# Fitting a nanobody to a bacterial YCII-related domain

The chemical problem at this site is that nonpolar and charged groups lie side by side. Aliphatic and aromatic side chains sit among carboxylates, amides and exposed backbone, so a binder has to cover the greasy parts without stranding the polar ones. The target is a bacterial YCII-related domain-containing protein, and the binder is a 121-residue nanobody. Nothing here is measured: the structures and all changes in binding are computed predictions.

Target: MKFVCLGYIDASMWESLPKEEAEKAMEECMAYDNELRKGGNFAGGGALDAPQNGVTLRHQAGQVRVTDGPYTETKEQIGGILLLEARDLNHAIQLMTKHPGVRMGPFEIRPADEAMNLQILEISERLAKETNEI

Starting nanobody: EVQLVESGGGLVQPGGSLRLSCAASGRTSSVYKYGWFRQAPGKGRELVASIITKNDKTHYPDSVEGRFTISRDNAKRMVYLQMNSLRAEDTAVYYCAAKESSSIWALIDYWGQGTQVTVSS

Co-folded model of the target and the binder:
Amino acid sequence: MKFVCLGYIDASMWESLPKEEAEKAMEECMAYDNELRKGGNFAGGGALDAPQNGVTLRHQAGQVRVTDGPYTETKEQIGGILLLEARDLNHAIQLMTKHPGVRMGPFEIRPADEAMNLQILEISERLAKETNEI
Amino acid sequence: EVQLVESGGGLVQPGGSLRLSCAASGRTSSVYKYGWFRQAPGKGRELVASIITKNDKTHYPDSVEGRFTISRDNAKRMVYLQMNSLRAEDTAVYYCAAKESSSIWALIDYWGQGTQVTVSS
């Protein structure tokens, strides 16, 4: 089963760390990600740029409007995403409780909607075949 | 490079006010964000105010919201922290900080030497 793990960070706490401590914390996180890869539990992920470098799209008055920055400003911001492969939610919790990143901010673990994802795949495959047929 | 020098710390009674100043010098055009941090004995550094240089957008934690105000005078290359309604728990060394990168993962690049603020009867 697939899970989306959203890693939140208090940017002000992180940026104030001594350089040696920040480097050690990053190395510990990367080492644990490698343990997840060895176990077949790492399906992808990455660090995100600052929220102010993003944009928000909204449909307003019959048009899509683009505004700079995040949809909602918060003290803790999403700093990274980890796509996790686990047997079930209890297994995902066990894996992520060991992640060193939990000490820097909360992780939100959300199961993928497997039924909806199967339906999406079936529709996408049907539409792809229709485009390719004469 | 950027150098930061704080001033204006001192002893003040509870309920009093104090204004800290930070003189910035060097390549200040590269600074994305200025901040004020504080550190009480036995504790880590804590953000108390920040200001983004592009748009002067400010941020404050709940512990100081409504009591502290960060501001800049760009022509003088000064960053200020106005502290009102001071409490004993505001006692700390206050540091001016500057960050060149907007990355959430980037660290503060430059720190001042710190200025002591003591709130005591």
């Amino acid at each position: 089963m697939k899970f989306v793990c959203l890693g939140y960070i208090d940017a002000s706490m992180w940026e104030s760390l001594p350089k040696e401590e920040a480097e050690k914390a990053m190395e510990e996180c990367m080492a644990y990600d490698n343990e997840l890869r060895k176990g077949g539990n790492f399906a992808g992920g990455g660090a995100l740029d600052a929220p102010q470098n993003g944009v928000t799209l909204r449909h307003q008055a019959g048009q899509v409007r683009v505004t700079d920055g995040p949809y909602t400003e918060t003290k803790e911001q999403i700093g990274g995403i980890l796509l996790l492969e686990a047997r079930d939610l209890n297994h995902a919790i066990q894996l992520m409780t060991k992640h060193p990143g939990v000490r820097m901010g909360p992780f939100e673990i959300r199961p993928a909607d497997e039924a909806m994802n199967l339906q999406i795949l079936e529709i996408s495959e049907r539409l792809a075949k229709e485009t390719n047929e004469i | 490079e950027v150098q930061l020098v704080e001033s204006g710390g001192g002893l003040v009674q509870p309920g009093g006010s104090l204004r800290l100043s930070c003189a910035a010098s060097g390549r200040t055009s590269s600074v994305y964000k200025y901040g004020w941090f504080r550190q009480a004995p036995g504790k880590g550094r804590e953000l108390v105010a920040s200001i983004i240089t592009k748009n002067d957008k400010t941020h404050y934690p709940d512990s100081v919201e409504g009591r502290f105000t960060i501001s800049r005078d760009n022509a003088k290359r000064m960053v200020y922290l106005q502290m009102n309604s001071l409490r004993a728990e505001d006692t700390a060394v206050y540091y001016c900080a500057a960050k060149e990168s907007s990355s959430i993962w980037a660290l503060i690049d430059y720190w001042g030497q710190g200025t002591q603020v003591t709130v005591s009867s």

Numbering is sequential along each chain and follows no antibody scheme. Mutations are always in the binder, and each design is made from, and compared with, the best design so far.

## W105L/L107Q

W105L/L107Q, both in CDR3, is predicted to bind worse than the start. Binder Trp105 lies against target Ile9, Trp14, Met26, Ala47 and Gly79, and hydrogen-bonds to the Gly79 backbone. Leucine retains only the Met26 contact and a backbone hydrogen bond to Trp14. Gln107 keeps the neighbors of Leu107: target Trp14, Glu15, Lys19 and Ala22. The missing indole is the likelier cost, though the pair cannot prove it.

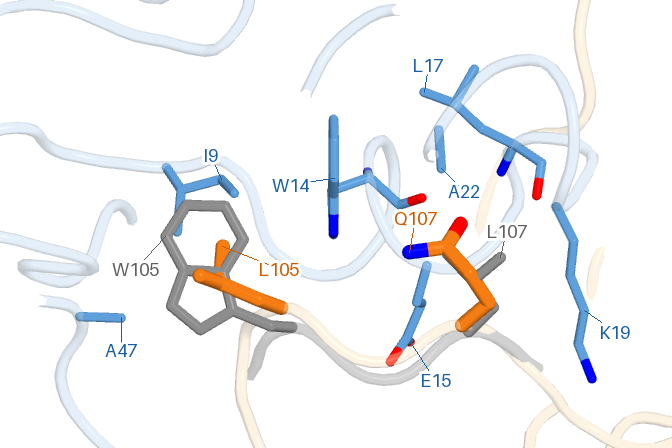
W105L/L107Q near target Ile9, Trp14, Glu15 and Lys19, with old side chains gray, new ones orange and target residues blue. The close-ups each come from a single predicted structure, whose polar contacts are dashed; the text counts only contacts that most of the models share.

## K99R/I104T

The calculation disfavors K99R/I104T in CDR3. Arginine preserves the salt bridge from binder Lys99 to target Glu15. Threonine exchanges the packing of Ile104 against target Ile9, Ala11, Ala50 and Gln77 for hydrogen bonds to the backbone of Leu48, Asp49 and Ala50. Those groups could bond to water instead, so the exchange may not repay the lost nonpolar burial.

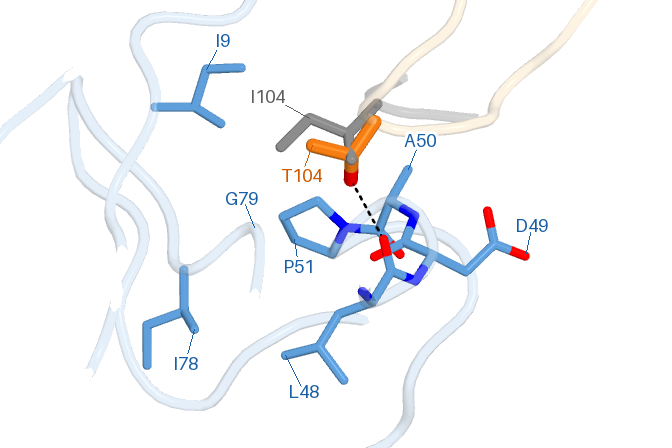
I104T beside target Ile9, Leu48, Asp49 and Ala50.

## Y32L

Y32L, in CDR1, is predicted to diminish binding sharply. Binder Tyr32 hydrogen-bonds to target Gln52, which a leucine side chain cannot do, and the variant has no reliable placement on the target. The ring may also support the neighboring loops.

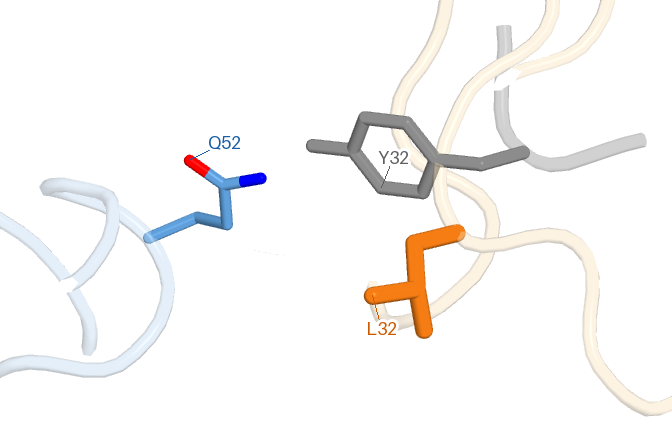
Y32L with target Gln52.

## S103I

S103I underperforms badly in silico. Binder Ser103, in CDR3, only grazes target Asp49, yet isoleucine leaves the docking uncertain. So light a contact does not explain the result; a β-branched side chain may strain the loop.

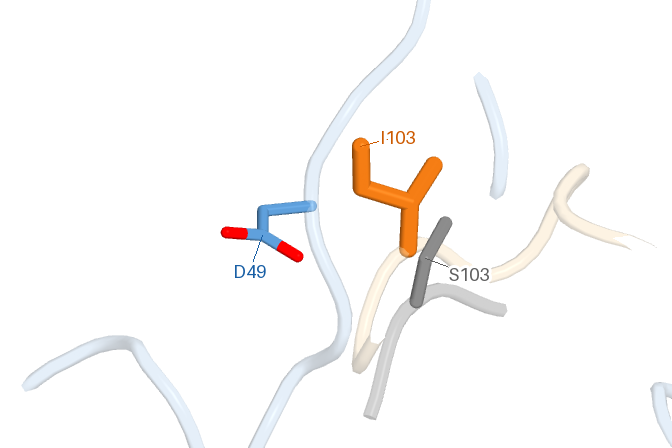
S103I with target Asp49.

## K99L/I108A

K99L/I108A is computed to be strongly unfavorable, and no convincing complex forms. Both CDR3 residues engage target Glu15: Lys99 through a salt bridge, Ile108 through packing and a hydrogen bond between backbones. Removing the charge and trimming the side chain plausibly weakens the hold on that glutamate from both sides.

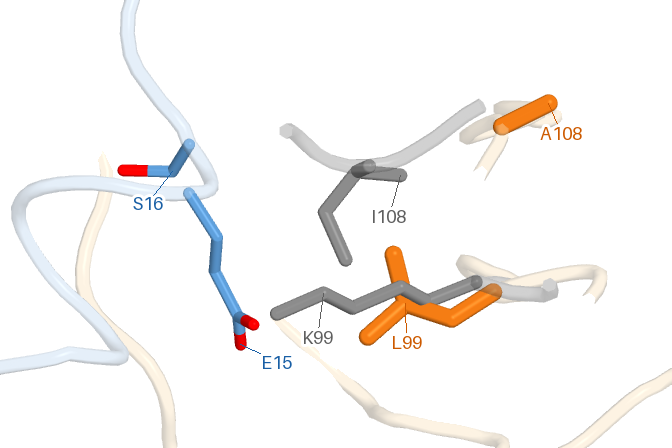
K99L/I108A laid onto the earlier design's pose, near target Glu15 and Ser16.

## Y32R/W105F

With Y32R/W105F, predicted binding is far worse and the binder's position is unresolved. Arginine replaces the tyrosine that bonds to target Gln52. Phenylalanine is aromatic but smaller than tryptophan, and lacks the ring NH to donate to target Gly79. Either change could be responsible.

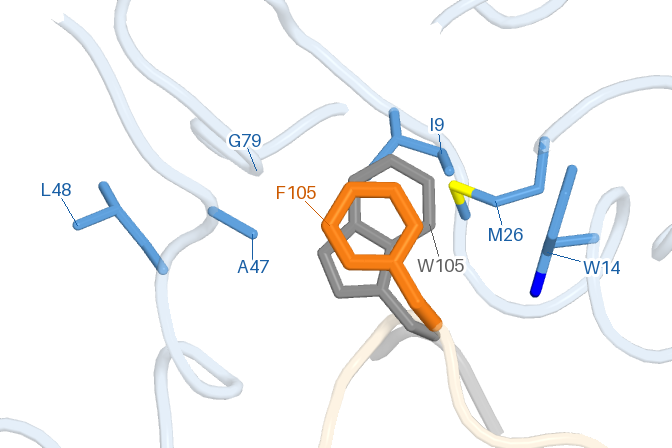
W105F among target Ile9, Trp14, Met26, Ala47 and Gly79.

## A106P

A106P is heavily disfavored by the calculation. Binder Ala106 merely brushes target Trp14 and Glu15, but the proline variant cannot be docked with confidence. Proline removes an amide hydrogen and restricts the backbone, which could displace the flanking CDR3 residues Trp105 and Leu107.

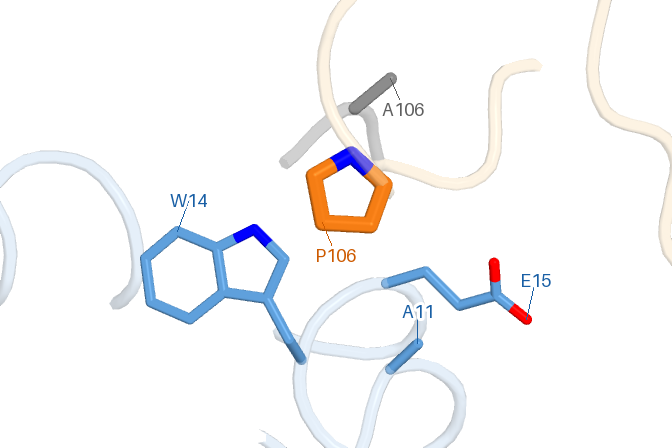
A106P laid onto the earlier design's pose, near target Ala11, Trp14 and Glu15.

## L107K

L107K is predicted to bind much worse, with no dependable binding mode. Binder Leu107 rests on target Trp14, Glu15, Lys19 and Ala22. Glutamine kept those contacts, so the charge is the suspect: despite the nearby glutamate, lysine would bring an ammonium group onto a partly nonpolar patch beside target Lys19.

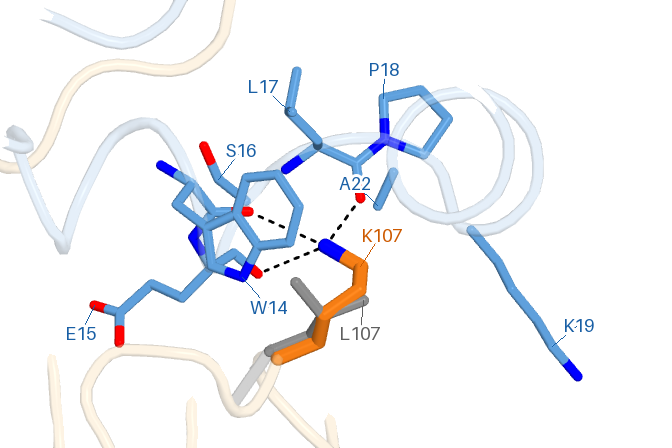
L107K with target Trp14, Glu15, Lys19 and Ala22.

## Y32N/I108K

Y32N/I108K falls far behind in silico and yields no trustworthy complex. Asparagine can hydrogen-bond but is probably too short to reach target Gln52 as tyrosine does. Lysine offers target Glu15 a positive charge in place of isoleucine's packing, but binder Lys33 and Lys99 already pair with that carboxylate. The individual costs cannot be separated.

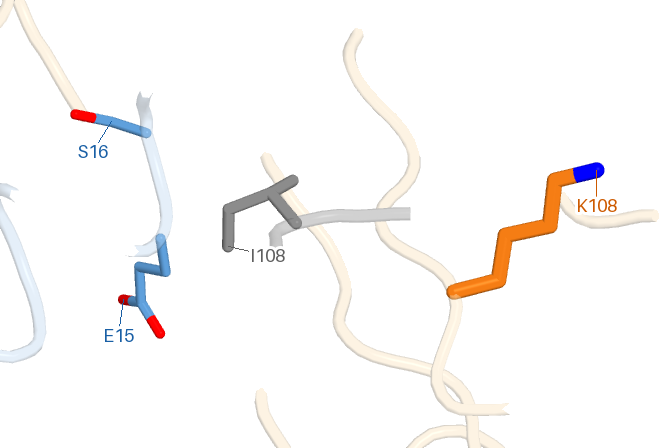
Y32N/I108K, shown at position 108 and laid onto the earlier design's pose, near target Glu15 and Ser16.

## I104S/I108H

I104S/I108H is computed to be unfavorable. Ser104 gives up isoleucine's packing for a hydrogen bond to the target Ala50 backbone. His108 still touches target Glu15, but the backbone hydrogen bond is gone. Binder Leu107 also leaves Glu15, and framework Trp111 leaves target Ser16. New hydrogen bonds from binder Leu47 to target Ser16 and binder Ser102 to target Asp49 apparently fail to compensate.

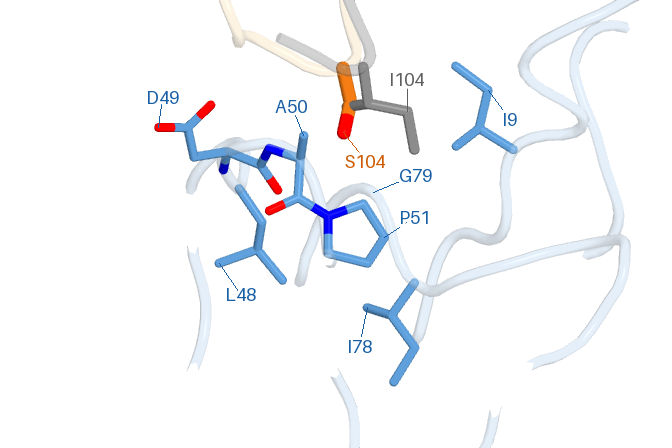
I104S beside target Ile9, Leu48, Asp49 and Ala50.

## K33F/I108W

The calculation strongly disfavors K33F/I108W and finds no secure pose. Phenylalanine removes the salt bridge from CDR1 Lys33 to target Glu15, while tryptophan adds bulk where Ile108 meets that same residue. Crowding a carboxylate with aromatic rings while removing a counter-charge is a plausible cause.

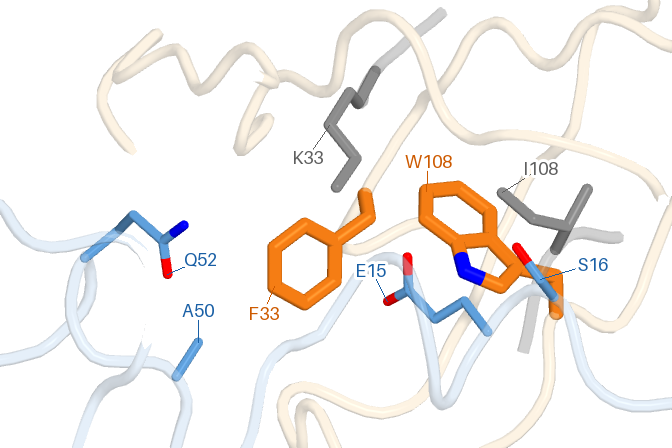
K33F/I108W near target Glu15, Ser16, Ala50 and Gln52.

## S103R/W105M

S103R/W105M is predicted to diminish binding. Arg103, like serine, hardly engages target Asp49 and forms no salt bridge. Met105 keeps target Ile9, Trp14 and Met26 and reaches target Met104, but loses Ala47 and Gly79. Binder Ile108 also loses its backbone bond to target Glu15, suggesting that the loop shifts. None of the mutations up to here is carried forward.

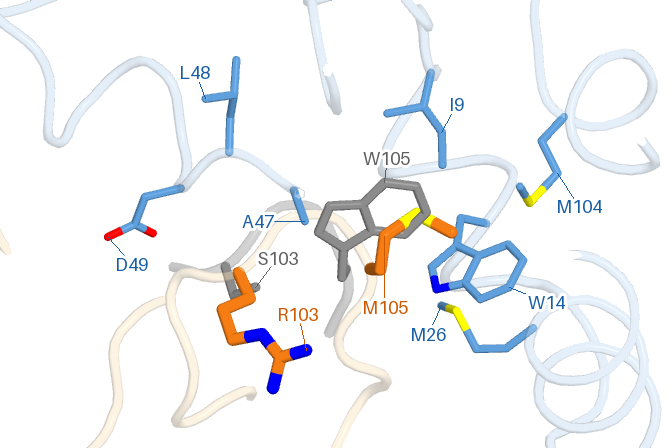
S103R/W105M near target Ile9, Trp14, Met26, Asp49 and Met104.

## K57H/S102D

K57H/S102D is predicted to boost binding and becomes the best design so far. In CDR2, Lys57 had a salt bridge to target Glu73; histidine only skims target Tyr71, while binder His59 now lies against Glu73. In CDR3, Asp102 keeps serine's hydrogen bond to target Asn53 but sits close to the like-charged Asp49. A lost salt bridge and a new repulsion do not readily explain a gain, and neither mutation can be credited alone.

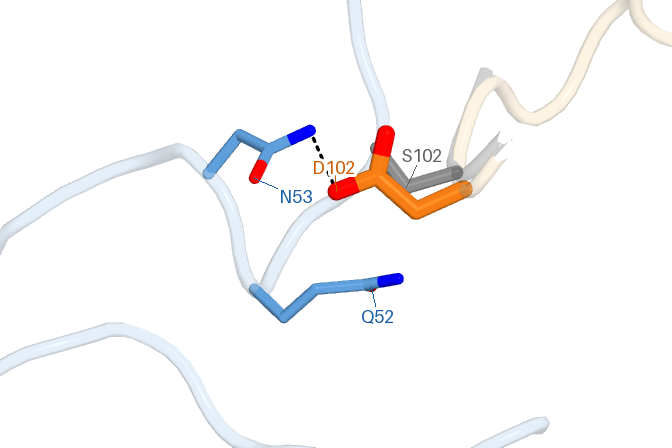
S102D with target Gln52 and Asn53.

## I104L

I104L outperforms K57H/S102D in silico and is carried forward with that pair. In this background, binder Ile104 contacts target Ile9 and Ala50. Leucine instead covers Ala11, Asp49 and Ala50, and its backbone hydrogen-bonds to Asp49. Binder Asp102 now bonds to target Asn53 through backbone and no longer crowds Asp49. Moving the branch one carbon outward seems to let the loop settle while keeping the position nonpolar.

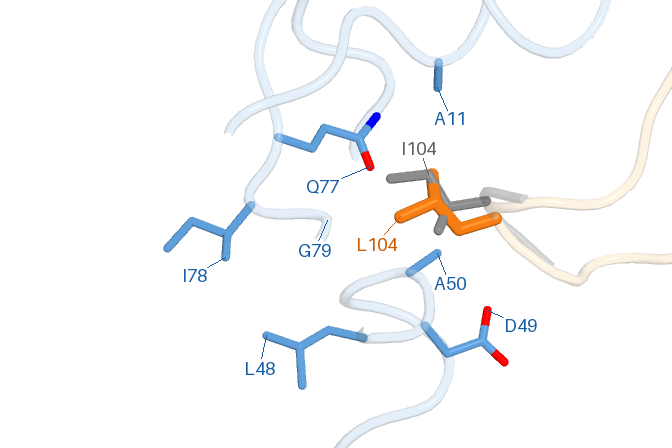
I104L beside target Ala11, Leu48, Asp49 and Ala50.

## Y32M

Y32M is predicted to bind far worse than the best design so far. By now binder Tyr32 only lightly touches target Gln52 and Tyr71, and methionine makes no lasting contact. The changes spread: binder Ile52 loses target Tyr71, Leu104 loses target Ala11, and Asp102 loses its backbone bond to target Asn53 and again approaches Asp49. Together with Y32L, this suggests that the tyrosine helps organize the loops. It is retained.

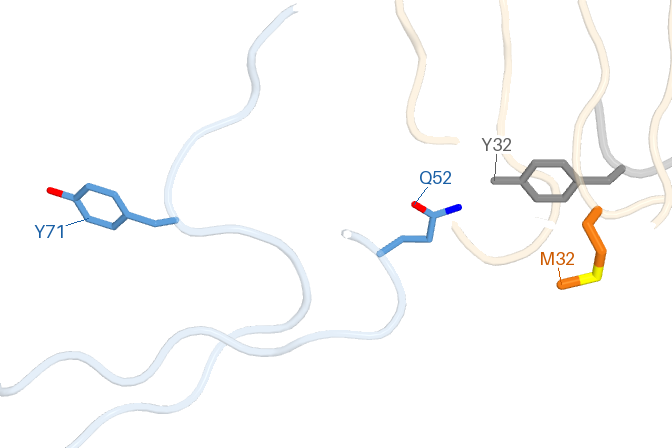
Y32M with target Gln52 and Tyr71.

## H57V

H57V is disfavored by the calculation, so histidine stays. Valine loses the faint contact of binder His57 with target Tyr71. In CDR3, the backbone bond from Asp102 to target Asn53 and the Leu104 contact with target Ala11 also disappear. The effect may therefore be indirect, through how the nanobody sits.

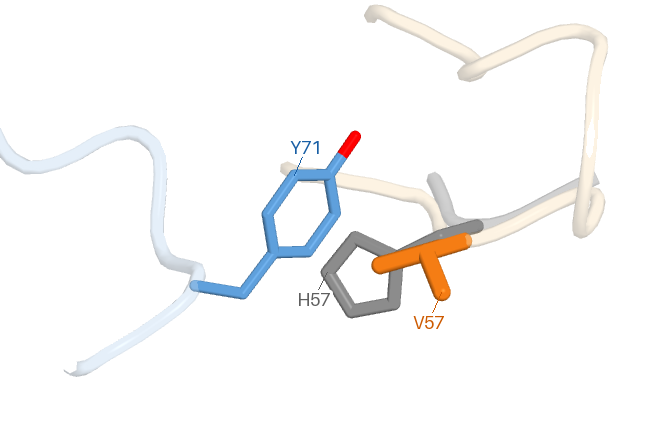
H57V with target Tyr71.

## The resulting design: K57H/S102D/I104L

The best design overall carries K57H/S102D/I104L. It is predicted to bind far better than the start, although its modelled interface is only moderately confident.

Final nanobody: EVQLVESGGGLVQPGGSLRLSCAASGRTSSVYKYGWFRQAPGKGRELVASIITKNDHTHYPDSVEGRFTISRDNAKRMVYLQMNSLRAEDTAVYYCAAKESDSLWALIDYWGQGTQVTVSS

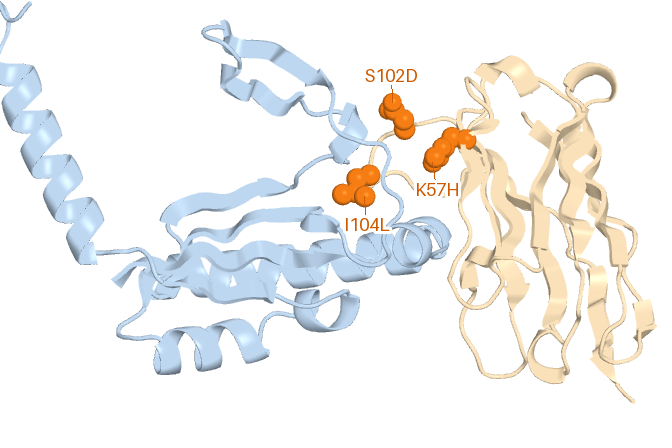
The final complex, with the target pale blue, the binder pale orange and the side chains that differ from the start as orange spheres.

## What this target wants from a binder

The predictions favor a nonpolar CDR3 core with polar partners around it. Binder Trp105 spans target Ile9, Trp14, Met26 and Ala47 and bonds to the backbone of Leu48 and Gly79. Leu104 covers target Ala11 and Ala50, and Leu107 sits between target Trp14 and Ala22. Target Glu15 is met by the positive charges of binder Lys33 and Lys99 and by the backbone and aliphatic side chain of Ile108. The evidence for positions 33, 99, 105 and 108 comes only from paired mutations.

At the edges, the models favor Tyr32 and the His57/Asp102 combination. Binder Ile52 and Lys54 meet target Tyr71, while Lys33 and His59 meet target Glu73. Framework Phe37, Leu47 and Trp111 cover the target helix around Ser12 and Ser16.

The calculations argue against leucine or methionine at binder position 32, valine at 57, isoleucine at 103, proline at 106 and lysine at 107. Less directly, they discourage small polar residues at 104, smaller side chains at 105 and removing the charges around target Glu15. Lightly contacting positions deserve care too, since changes at 32, 103 and 106 carry some of the heaviest predicted costs.